# Mutating a minibinder against a response regulator receiver domain

The target is a response regulator receiver domain-containing protein from Bacillales.

Target sequence: MIVEDDRKIAGYLYDFIEKYGYDVLTVDNFENLMDSFRAFRPDLVLLDINLPSFDGFYWCRQIRLESICPVIFISARTGEMDQVMALENGGDDFITKPFHPDVVMAKIRSQVRRAYGEYAVAHQERILQEEGTA

Starting binder sequence: MSPGERLIAYLRRERRKMRRPSPSQRRLLNRVMRRRGAGPPTDENARDFVIFMRYLALRYGEAFAREYARQQYGMTDEDLDELMRLLREQ

Backbone model:
């Protein structure tokens, strides 16, 4: 699940993550994010810290009230406060903007492996490679 | 206990003591959200925000909590003065 209010960034994330064979939802309602979370049942959330209503730290806390689903924060800022806040709010990893797709995918694979096991990552990506670029 | 587990346990405990924001807390948050171009928060979301801000002030001090609210929500010095006063009224 992608929570990012910049539609160009959200679209960019959607495009390259979907190419790796993941089922991807981009959230478009930032005032009621938990409805999207409950309906989609994501295995991983990419969560921008800066959002229109409440920030990503707020929504991470709301997710943690119901789930241990992996959360990777995305931030334009790399200050010590941002890193402390990511850890305090139960975030599993942190990505800075601008980001490289290879770094994002490596972090997604790492969190999926940690949460759901090594074979889940390898099997999913192998299926996509066999289905090819056709 | 991990940091995330500590915060969630705190939030669950404090939610039992505080069912809704005070009128002053509501007015502050409505003003802040309006300035951000957002609708007014629900009572539950406003309450949980206030509980979190109290947690930050207790854990890291008021200076840290002020800097967080300034950075993430664009709170002015007047907003922050009001917020810290409202947190102390516990």
């Amino acid at each position: 699940m992608i929570v990012e209010d910049d539609r160009k960034i959200a679209g960019y994330l959607y495009d390259f993550i979907e190419k790796y064979g993941y089922d991807v939802l981009t959230v478009d309602n930032f005032e009621n994010l938990m409805d999207s979370f409950r309906a989609f049942r994501p295995d991983l959330v990419l969560l921008d810290i800066n959002l229109p209503s409440f920030d990503g730290f707020y929504w991470c806390r709301q997710i943690r009230l119901e789930s241990i689903c992996p959360v990777i924060f995305i931030s334009a800022r790399t200050g010590e406060m941002d890193q402390v806040m990511a850890l305090e709010n139960g975030g599993d990893d942190f990505i800075t903007k601008p980001f490289h797709p290879d770094v994002v995918m490596a972090k997604i694979r790492s969190q999926v492996r940690r949460a759901y096991g090594e074979y889940a990552v390898a099997h999913q990506e192998r299926i996509l490679q066999e289905e090819g670029t056709a | 206990m991990s940091p995330g587990e500590r915060l969630i346990a705190y939030l669950r405990r404090e939610r039992r003591k505080m069912r809704r924001p005070s009128p002053s807390q509501r007015r502050l948050l409505n003003r802040v959200m309006r300035r951000r171009g957002a609708g007014p928060p629900t009572d539950e979301n406003a309450r949980d925000f206030v509980i979190f801000m109290r947690y930050l002030a207790l854990r890291y001090g008021e200076a840290f909590a002020r800097e967080y609210a300034r950075q993430q929500y664009g709170m002015t010095d007047e907003d922050l003065d009001e917020l810290m006063r409202l947190l102390r009224e516990q």

All structures and outcomes here are computed, and none has been checked by experiment.

## 1. Leu7His and Ile8Trp

Mutating the binder's first helix with Leu7His and Ile8Trp is predicted to be harmless. His7 hydrogen-bonds to target Arg61 but gives up leucine's contact with Asn89, while Trp8 covers the same target residues as isoleucine: Arg61, Arg64 and Leu65. The extra bulk brings no evident benefit, and the starting design remains the baseline.

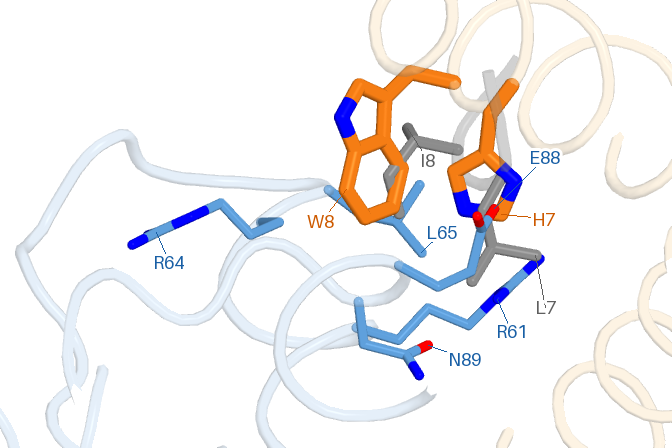
Leu7His and Ile8Trp near target Arg61, Arg64, Leu65 and Asn89, with old side chains gray, new ones orange and target residues blue. Dashes in these pictures mark polar contacts in a single prediction; some don't hold up in repeat predictions, and the text doesn't count them.

## 2. Pro41Leu and Gln72Asn

With Pro41Leu and Gln72Asn, predicted affinity rises. Leu41, in a binder loop, rests against target Phe54 as proline did. In helix 4, the shorter amide of Asn72 keeps a hydrogen bond to target Asp55 and exchanges Asn50 for Arg77. Either greasier packing or a better-placed amide could be responsible. Both mutations enter the baseline.

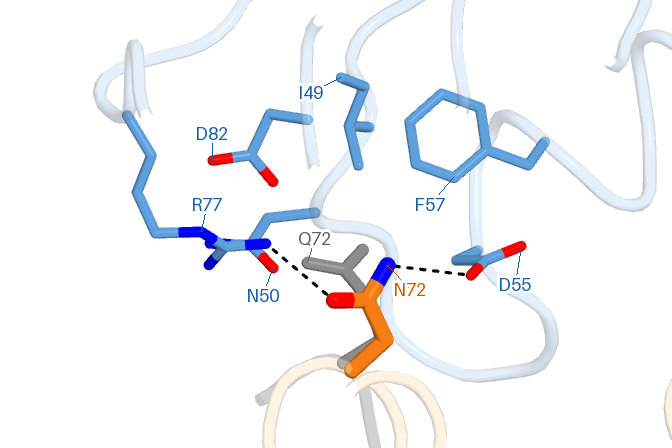
Gln72Asn beside target Asn50, Asp55 and Arg77.

## 3. Gly39Gln and Phe64Leu

Gly39Gln with Phe64Leu underperforms the baseline in silico. Loop position 39 only grazes target Glu31 either way. In helix 4, Phe64 spans target Met81, Val84 and Met85, whereas leucine reaches only Met81. Thinner coverage of this hydrophobic patch is the likelier cause.

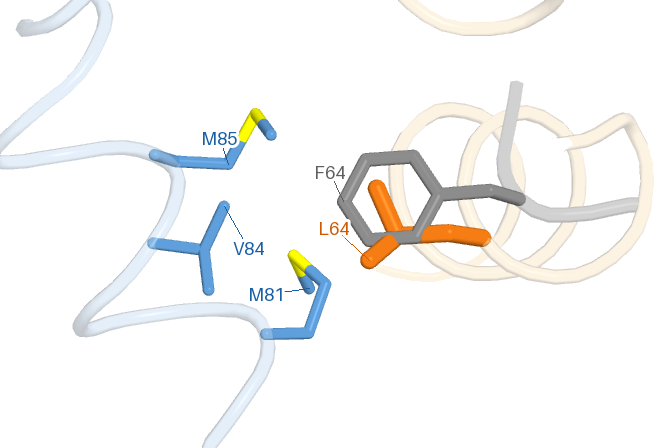
Phe64Leu beside target Met81, Val84 and Met85.

## 4. Phe52Ile

Phe52Ile, in helix 3, is predicted to destabilize the complex severely. The phenylalanine ring lies against target Arg61, Met85 and Asn89; isoleucine keeps Arg61 and picks up Tyr58 but leaves the others. A short, branched side chain apparently cannot fill the space a flat ring occupies.

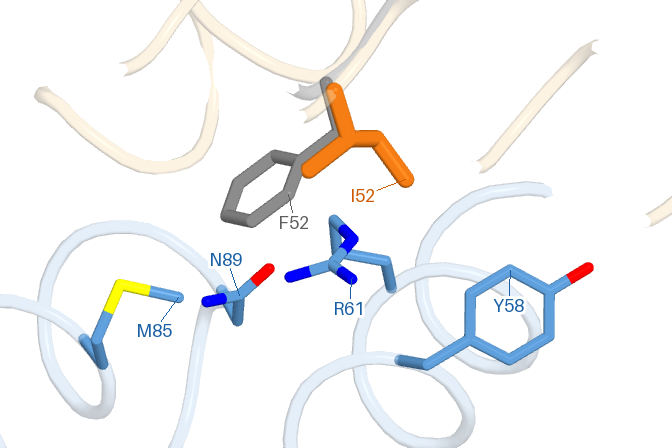
Phe52Ile among target Tyr58, Arg61, Met85 and Asn89.

## 5. Gly39Arg

Gly39Arg leaves predicted affinity about level. Arginine makes fuller contact with target Glu31 than glycine does, yet forms no salt bridge despite the opposite charges. The baseline keeps glycine.

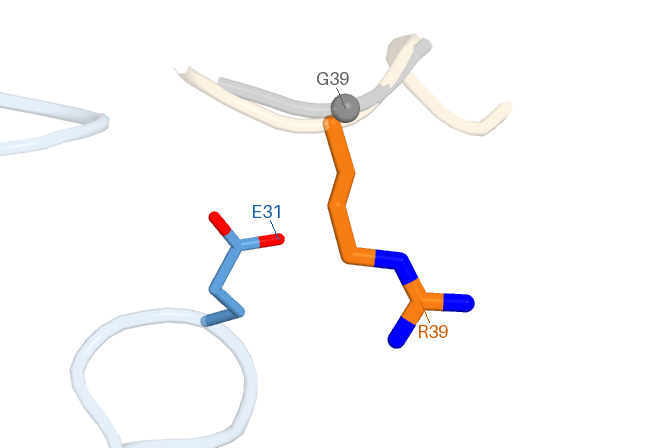
Gly39Arg next to target Glu31.

## 6. Asn45Gln

Asn45Gln is computed to be favorable and joins the baseline. This helix 3 residue still touches target Phe54 but drops its hydrogen bond to Tyr58, so these contacts do not explain the gain. Later models show Gln45 bonding to the backbone of target Glu31, a possible benefit of its longer reach.

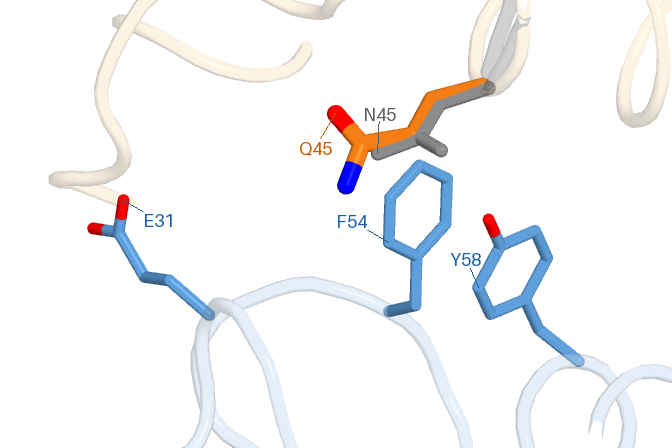
Asn45Gln near target Glu31, Phe54 and Tyr58.

## 7. Gln45Asn and Phe52Asp

Combining Gln45Asn with Phe52Asp is predicted to be harmful. Asn45 recovers its hydrogen bond to target Tyr58. Asp52 forms a salt bridge with target Arg61 but abandons Met85 and Asn89. A charge pair seems a poor substitute for the ring's packing, though the reversion at 45 may share the blame.

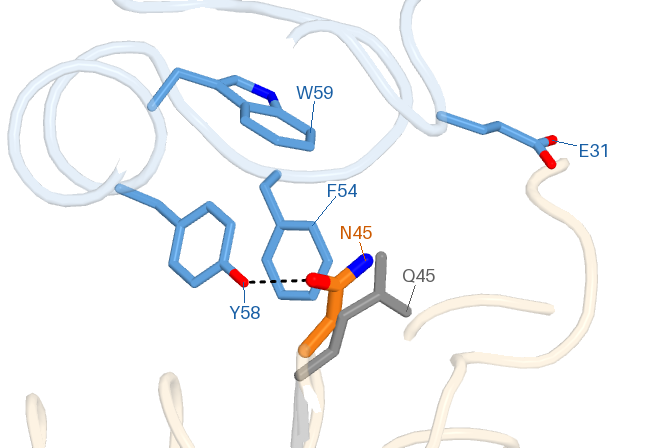
Gln45Asn near target Glu31, Phe54, Tyr58 and Trp59.

## 8. Tyr73Ile

Predicted affinity falls sharply with Tyr73Ile. In helix 4, tyrosine lies against target Phe54 and Asp55 and hydrogen-bonds to both the side chain and backbone of Asp55. Isoleucine merely brushes Asp55. The site probably needs the ring and its hydroxyl together, and isoleucine offers neither.

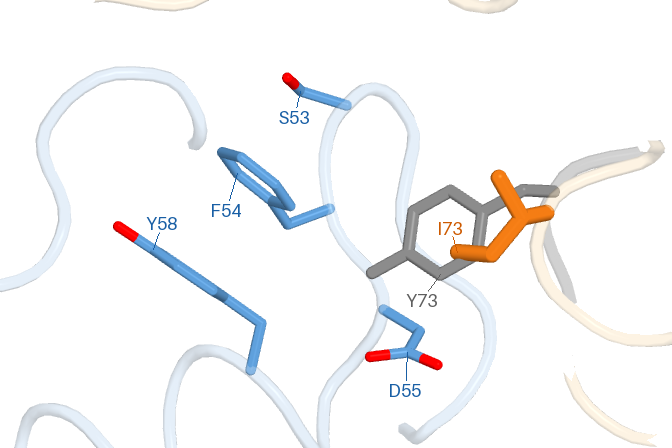
Tyr73Ile beside target Phe54 and Asp55.

## 9. Ile8Leu and Tyr68Phe

The pairing of Ile8Leu and Tyr68Phe is computed to be unfavorable. Leu8 retains target Arg64 and Leu65 but loses Arg61. Phe68, in helix 4, preserves contact with target Phe57, Met81 and Met85, but has no hydroxyl to offer Asp55. Binder Asn72 also loses its bond to Asp55, suggesting that a disrupted polar network contributes.

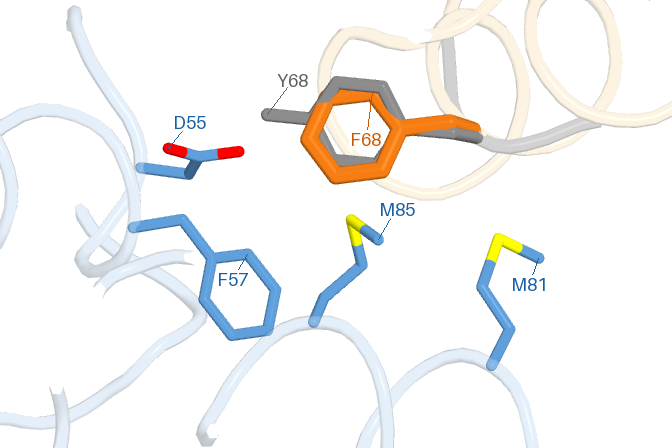
Tyr68Phe among target Asp55, Phe57, Met81 and Met85.

## 10. Glu67Gln and Tyr68Arg

Glu67Gln plus Tyr68Arg underperforms in silico by a wide margin. Gln67 no longer holds against target Met81. Arg68 gains a salt bridge to target Asp82 and keeps Met85, but loses Asp55, Phe57 and Met81. Binder Gln71 also lets go of Met81 and Asp82. The new charge pair apparently cannot repay this broad loosening of helix 4.

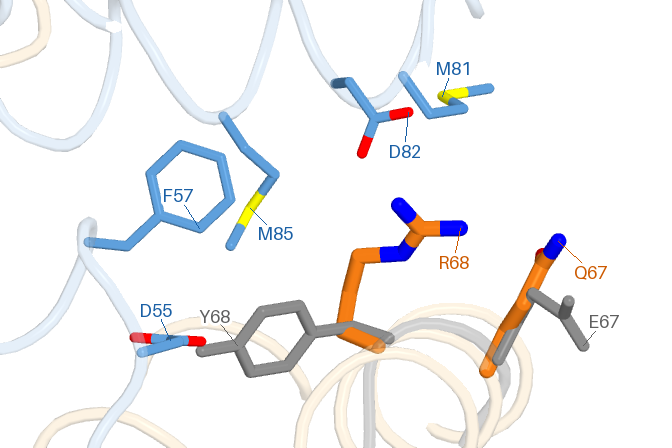
Tyr68Arg and Glu67Gln near target Asp55, Phe57, Met81, Asp82 and Met85.

## 11. Gly4Asn and Asn30Glu

Together, Gly4Asn and Asn30Glu are predicted to stabilize the complex. In helix 1, glycine only skims the end of a target helix. Asn4 hydrogen-bonds to the backbone of Glu88 and Asn89 there and touches target Arg64 and Gly90. Position 30, in helix 2, makes no lasting target contact either way, making Asn4 the more plausible contributor. Both mutations are carried forward.

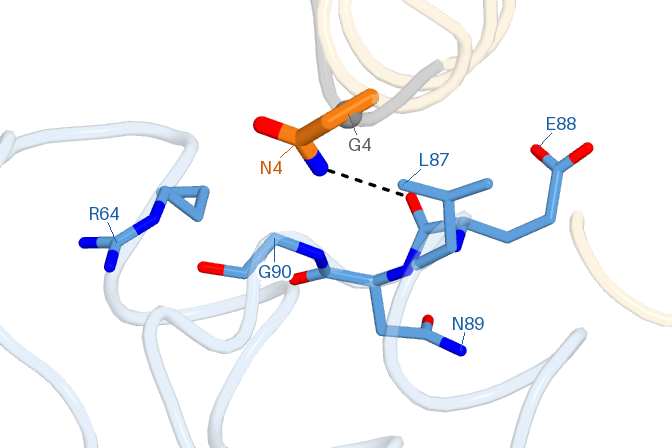
Gly4Asn beside target Arg64, Glu88, Asn89 and Gly90.

## 12. Asn4Gly and Asn72Gln

Reverting with Asn4Gly and Asn72Gln lowers predicted affinity. Gly4 forfeits the backbone bonds to target Glu88 and Asn89. Gln72 keeps target Asp55 and Arg77 and adds Asn50, so the visible loss lies mainly at position 4, although the effects are not separated.

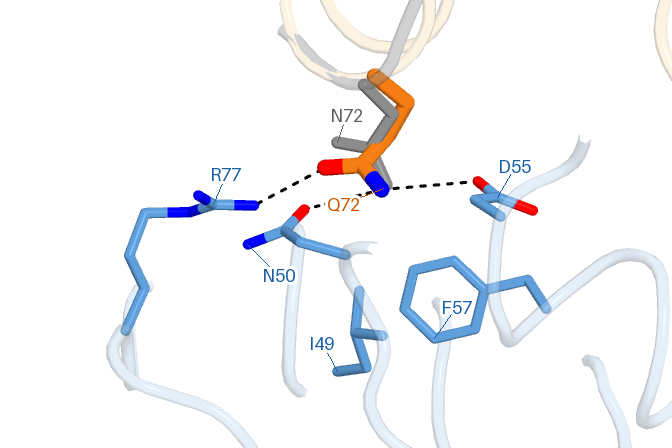
Asn72Gln beside target Asn50, Asp55 and Arg77.

## 13. Gln45Lys and Phe64Met

Gln45Lys with Phe64Met is computed to be neutral, so neither is kept. Lys45 preserves glutamine's contacts, adds a salt bridge to target Glu31 and lies along Tyr58 and Trp59. Met64 holds target Met81 and Val84 but not Met85. Both may be tolerated, or a gain may cancel a loss.

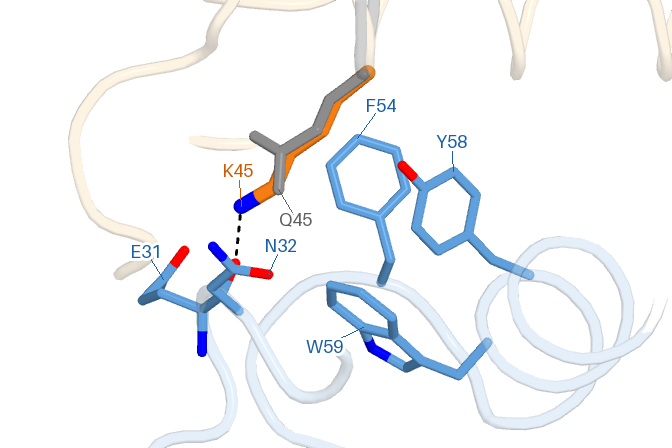
Gln45Lys near target Glu31, Phe54, Tyr58 and Trp59.

## 14. Arg59Tyr and Glu67Val

Predicted affinity drops with Arg59Tyr and Glu67Val. Position 59, in helix 3, has no persistent target contact before or after, and Val67 touches target Met81 as glutamate did. The direct contacts offer no explanation. Valine is a poor helix former and might unsettle helix 4, where binder Gln71 loses target Met81 and binder Asn72 loses target Asp55.

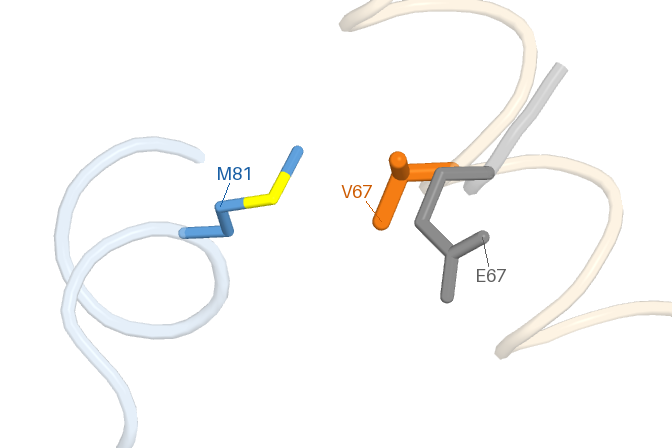
Glu67Val next to target Met81.

## 15. Leu7Met and Phe52Val

The variant carrying Leu7Met and Phe52Val is predicted to be harmful. Met7 shifts from target Arg61 and Asn89 to Glu88, while Val52 reaches only Arg61. As with isoleucine, a small branched residue at 52 leaves target Met85 and Asn89, which probably accounts for part of the decline.

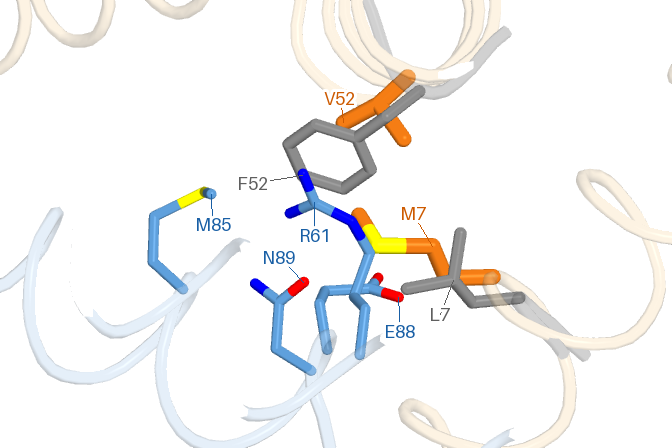
Leu7Met and Phe52Val near target Arg61, Met85, Glu88 and Asn89.

## 16. Arg36Val and Asp48Gln

Arg36Val with Asp48Gln is computed to be highly unfavorable. In the baseline, Arg36 of helix 2 hydrogen-bonds to the backbone of target Leu51 and Ser53, and Asp48 of helix 3 bonds to target Gln62. Valine cannot make such side-chain bonds, but the variant's placement on the target is too uncertain to read new contacts or assign blame.

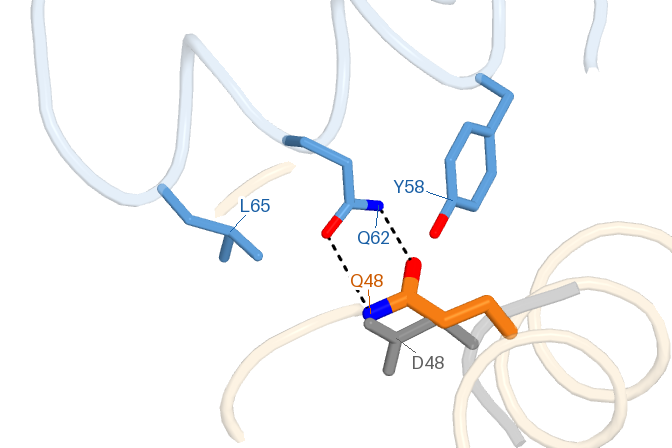
Asp48Gln near target Tyr58, Gln62 and Leu65.

## 17. Pro3Phe and Phe52Leu

Introducing Pro3Phe and Phe52Leu is predicted to destabilize the complex. In helix 1, Phe3 moves from proline's target partners, Leu87 and Glu88, to Arg64 and Gly90, and binder Asn4 loses its bond to Glu88. Leu52 retains only target Arg61, repeating the loss of Met85 and Asn89. Either mutation could contribute.

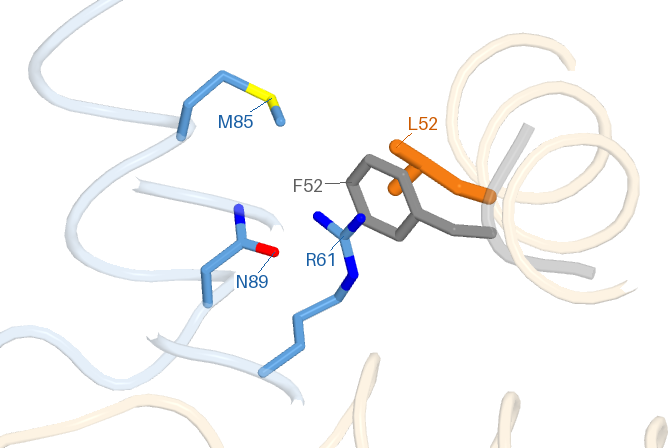
Phe52Leu beside target Arg61, Met85 and Asn89.

## 18. Leu41Lys

Leu41Lys performs on a par with the baseline in silico. Lysine keeps the contact with target Phe54 and adds a salt bridge to Glu31 and a hydrogen bond to Ser53. The cost of drawing these polar groups away from water may offset the new bonds. Leucine stays.

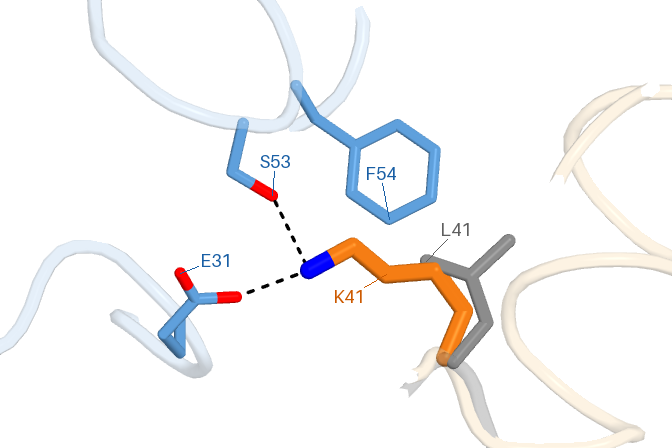
Leu41Lys near target Glu31, Ser53 and Phe54.

## 19. Gly39Thr and Gln45Asn

Gly39Thr with Gln45Asn is predicted to be harmless and is not adopted. Thr39 rests against target Glu31 in place of glycine's backbone hydrogen bond. Asn45 trades its predecessor's bond to Glu31 for one to target Tyr58. Glutamine's earlier advantage may therefore depend on context, or be offset here by threonine.

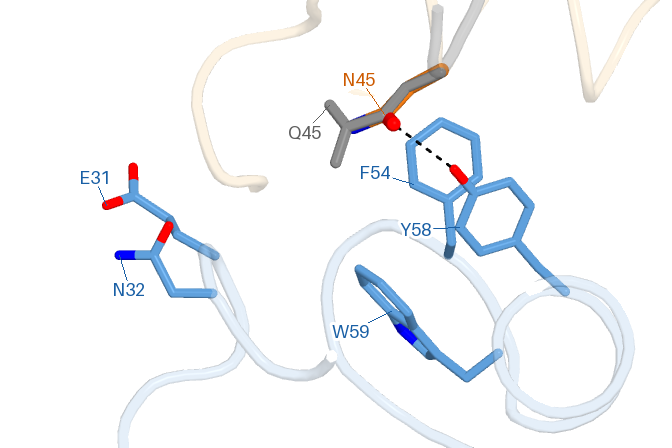
Gln45Asn near target Glu31, Phe54, Tyr58 and Trp59.

## What the predictions favor

The best design is variant 11, carrying Gly4Asn, Asn30Glu, Pro41Leu, Asn45Gln and Gln72Asn. It far outperforms the starting design in silico, and its interface is modelled with confidence.

Final binder sequence: MSPNERLIAYLRRERRKMRRPSPSQRRLLERVMRRRGAGPLTDEQARDFVIFMRYLALRYGEAFAREYARQNYGMTDEDLDELMRLLREQ

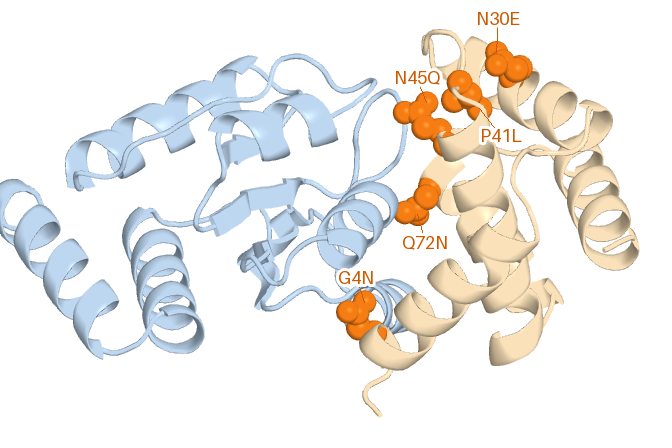
The final complex, with the target pale blue, the binder pale orange and side chains that differ from the start as orange spheres.

The predictions favor aromatic side chains at the core. The clearest cases are binder Phe52, against target Arg61, Met85 and Asn89, and binder Tyr73, against target Phe54 and Asp55. Paired mutations also support tyrosine at binder position 68, bonding to target Asp55, and phenylalanine or perhaps methionine at 64, covering target Met81 and Val84.

Around that core, the models favor amides: binder Asn4 at the backbone of target Glu88 and Asn89, binder Asn72 at target Asp55 and Arg77, and, in some contexts, binder Gln45 near target Phe54. Binder Arg36 and Asp48 are worth keeping, though they were only changed together. Loop positions 39 and 41 appear permissive.

The predictions argue against replacing the core rings with branched aliphatic residues or trading their packing for a salt bridge. Even with packing preserved, added charge pairs with target Glu31 bring no clear predicted gain.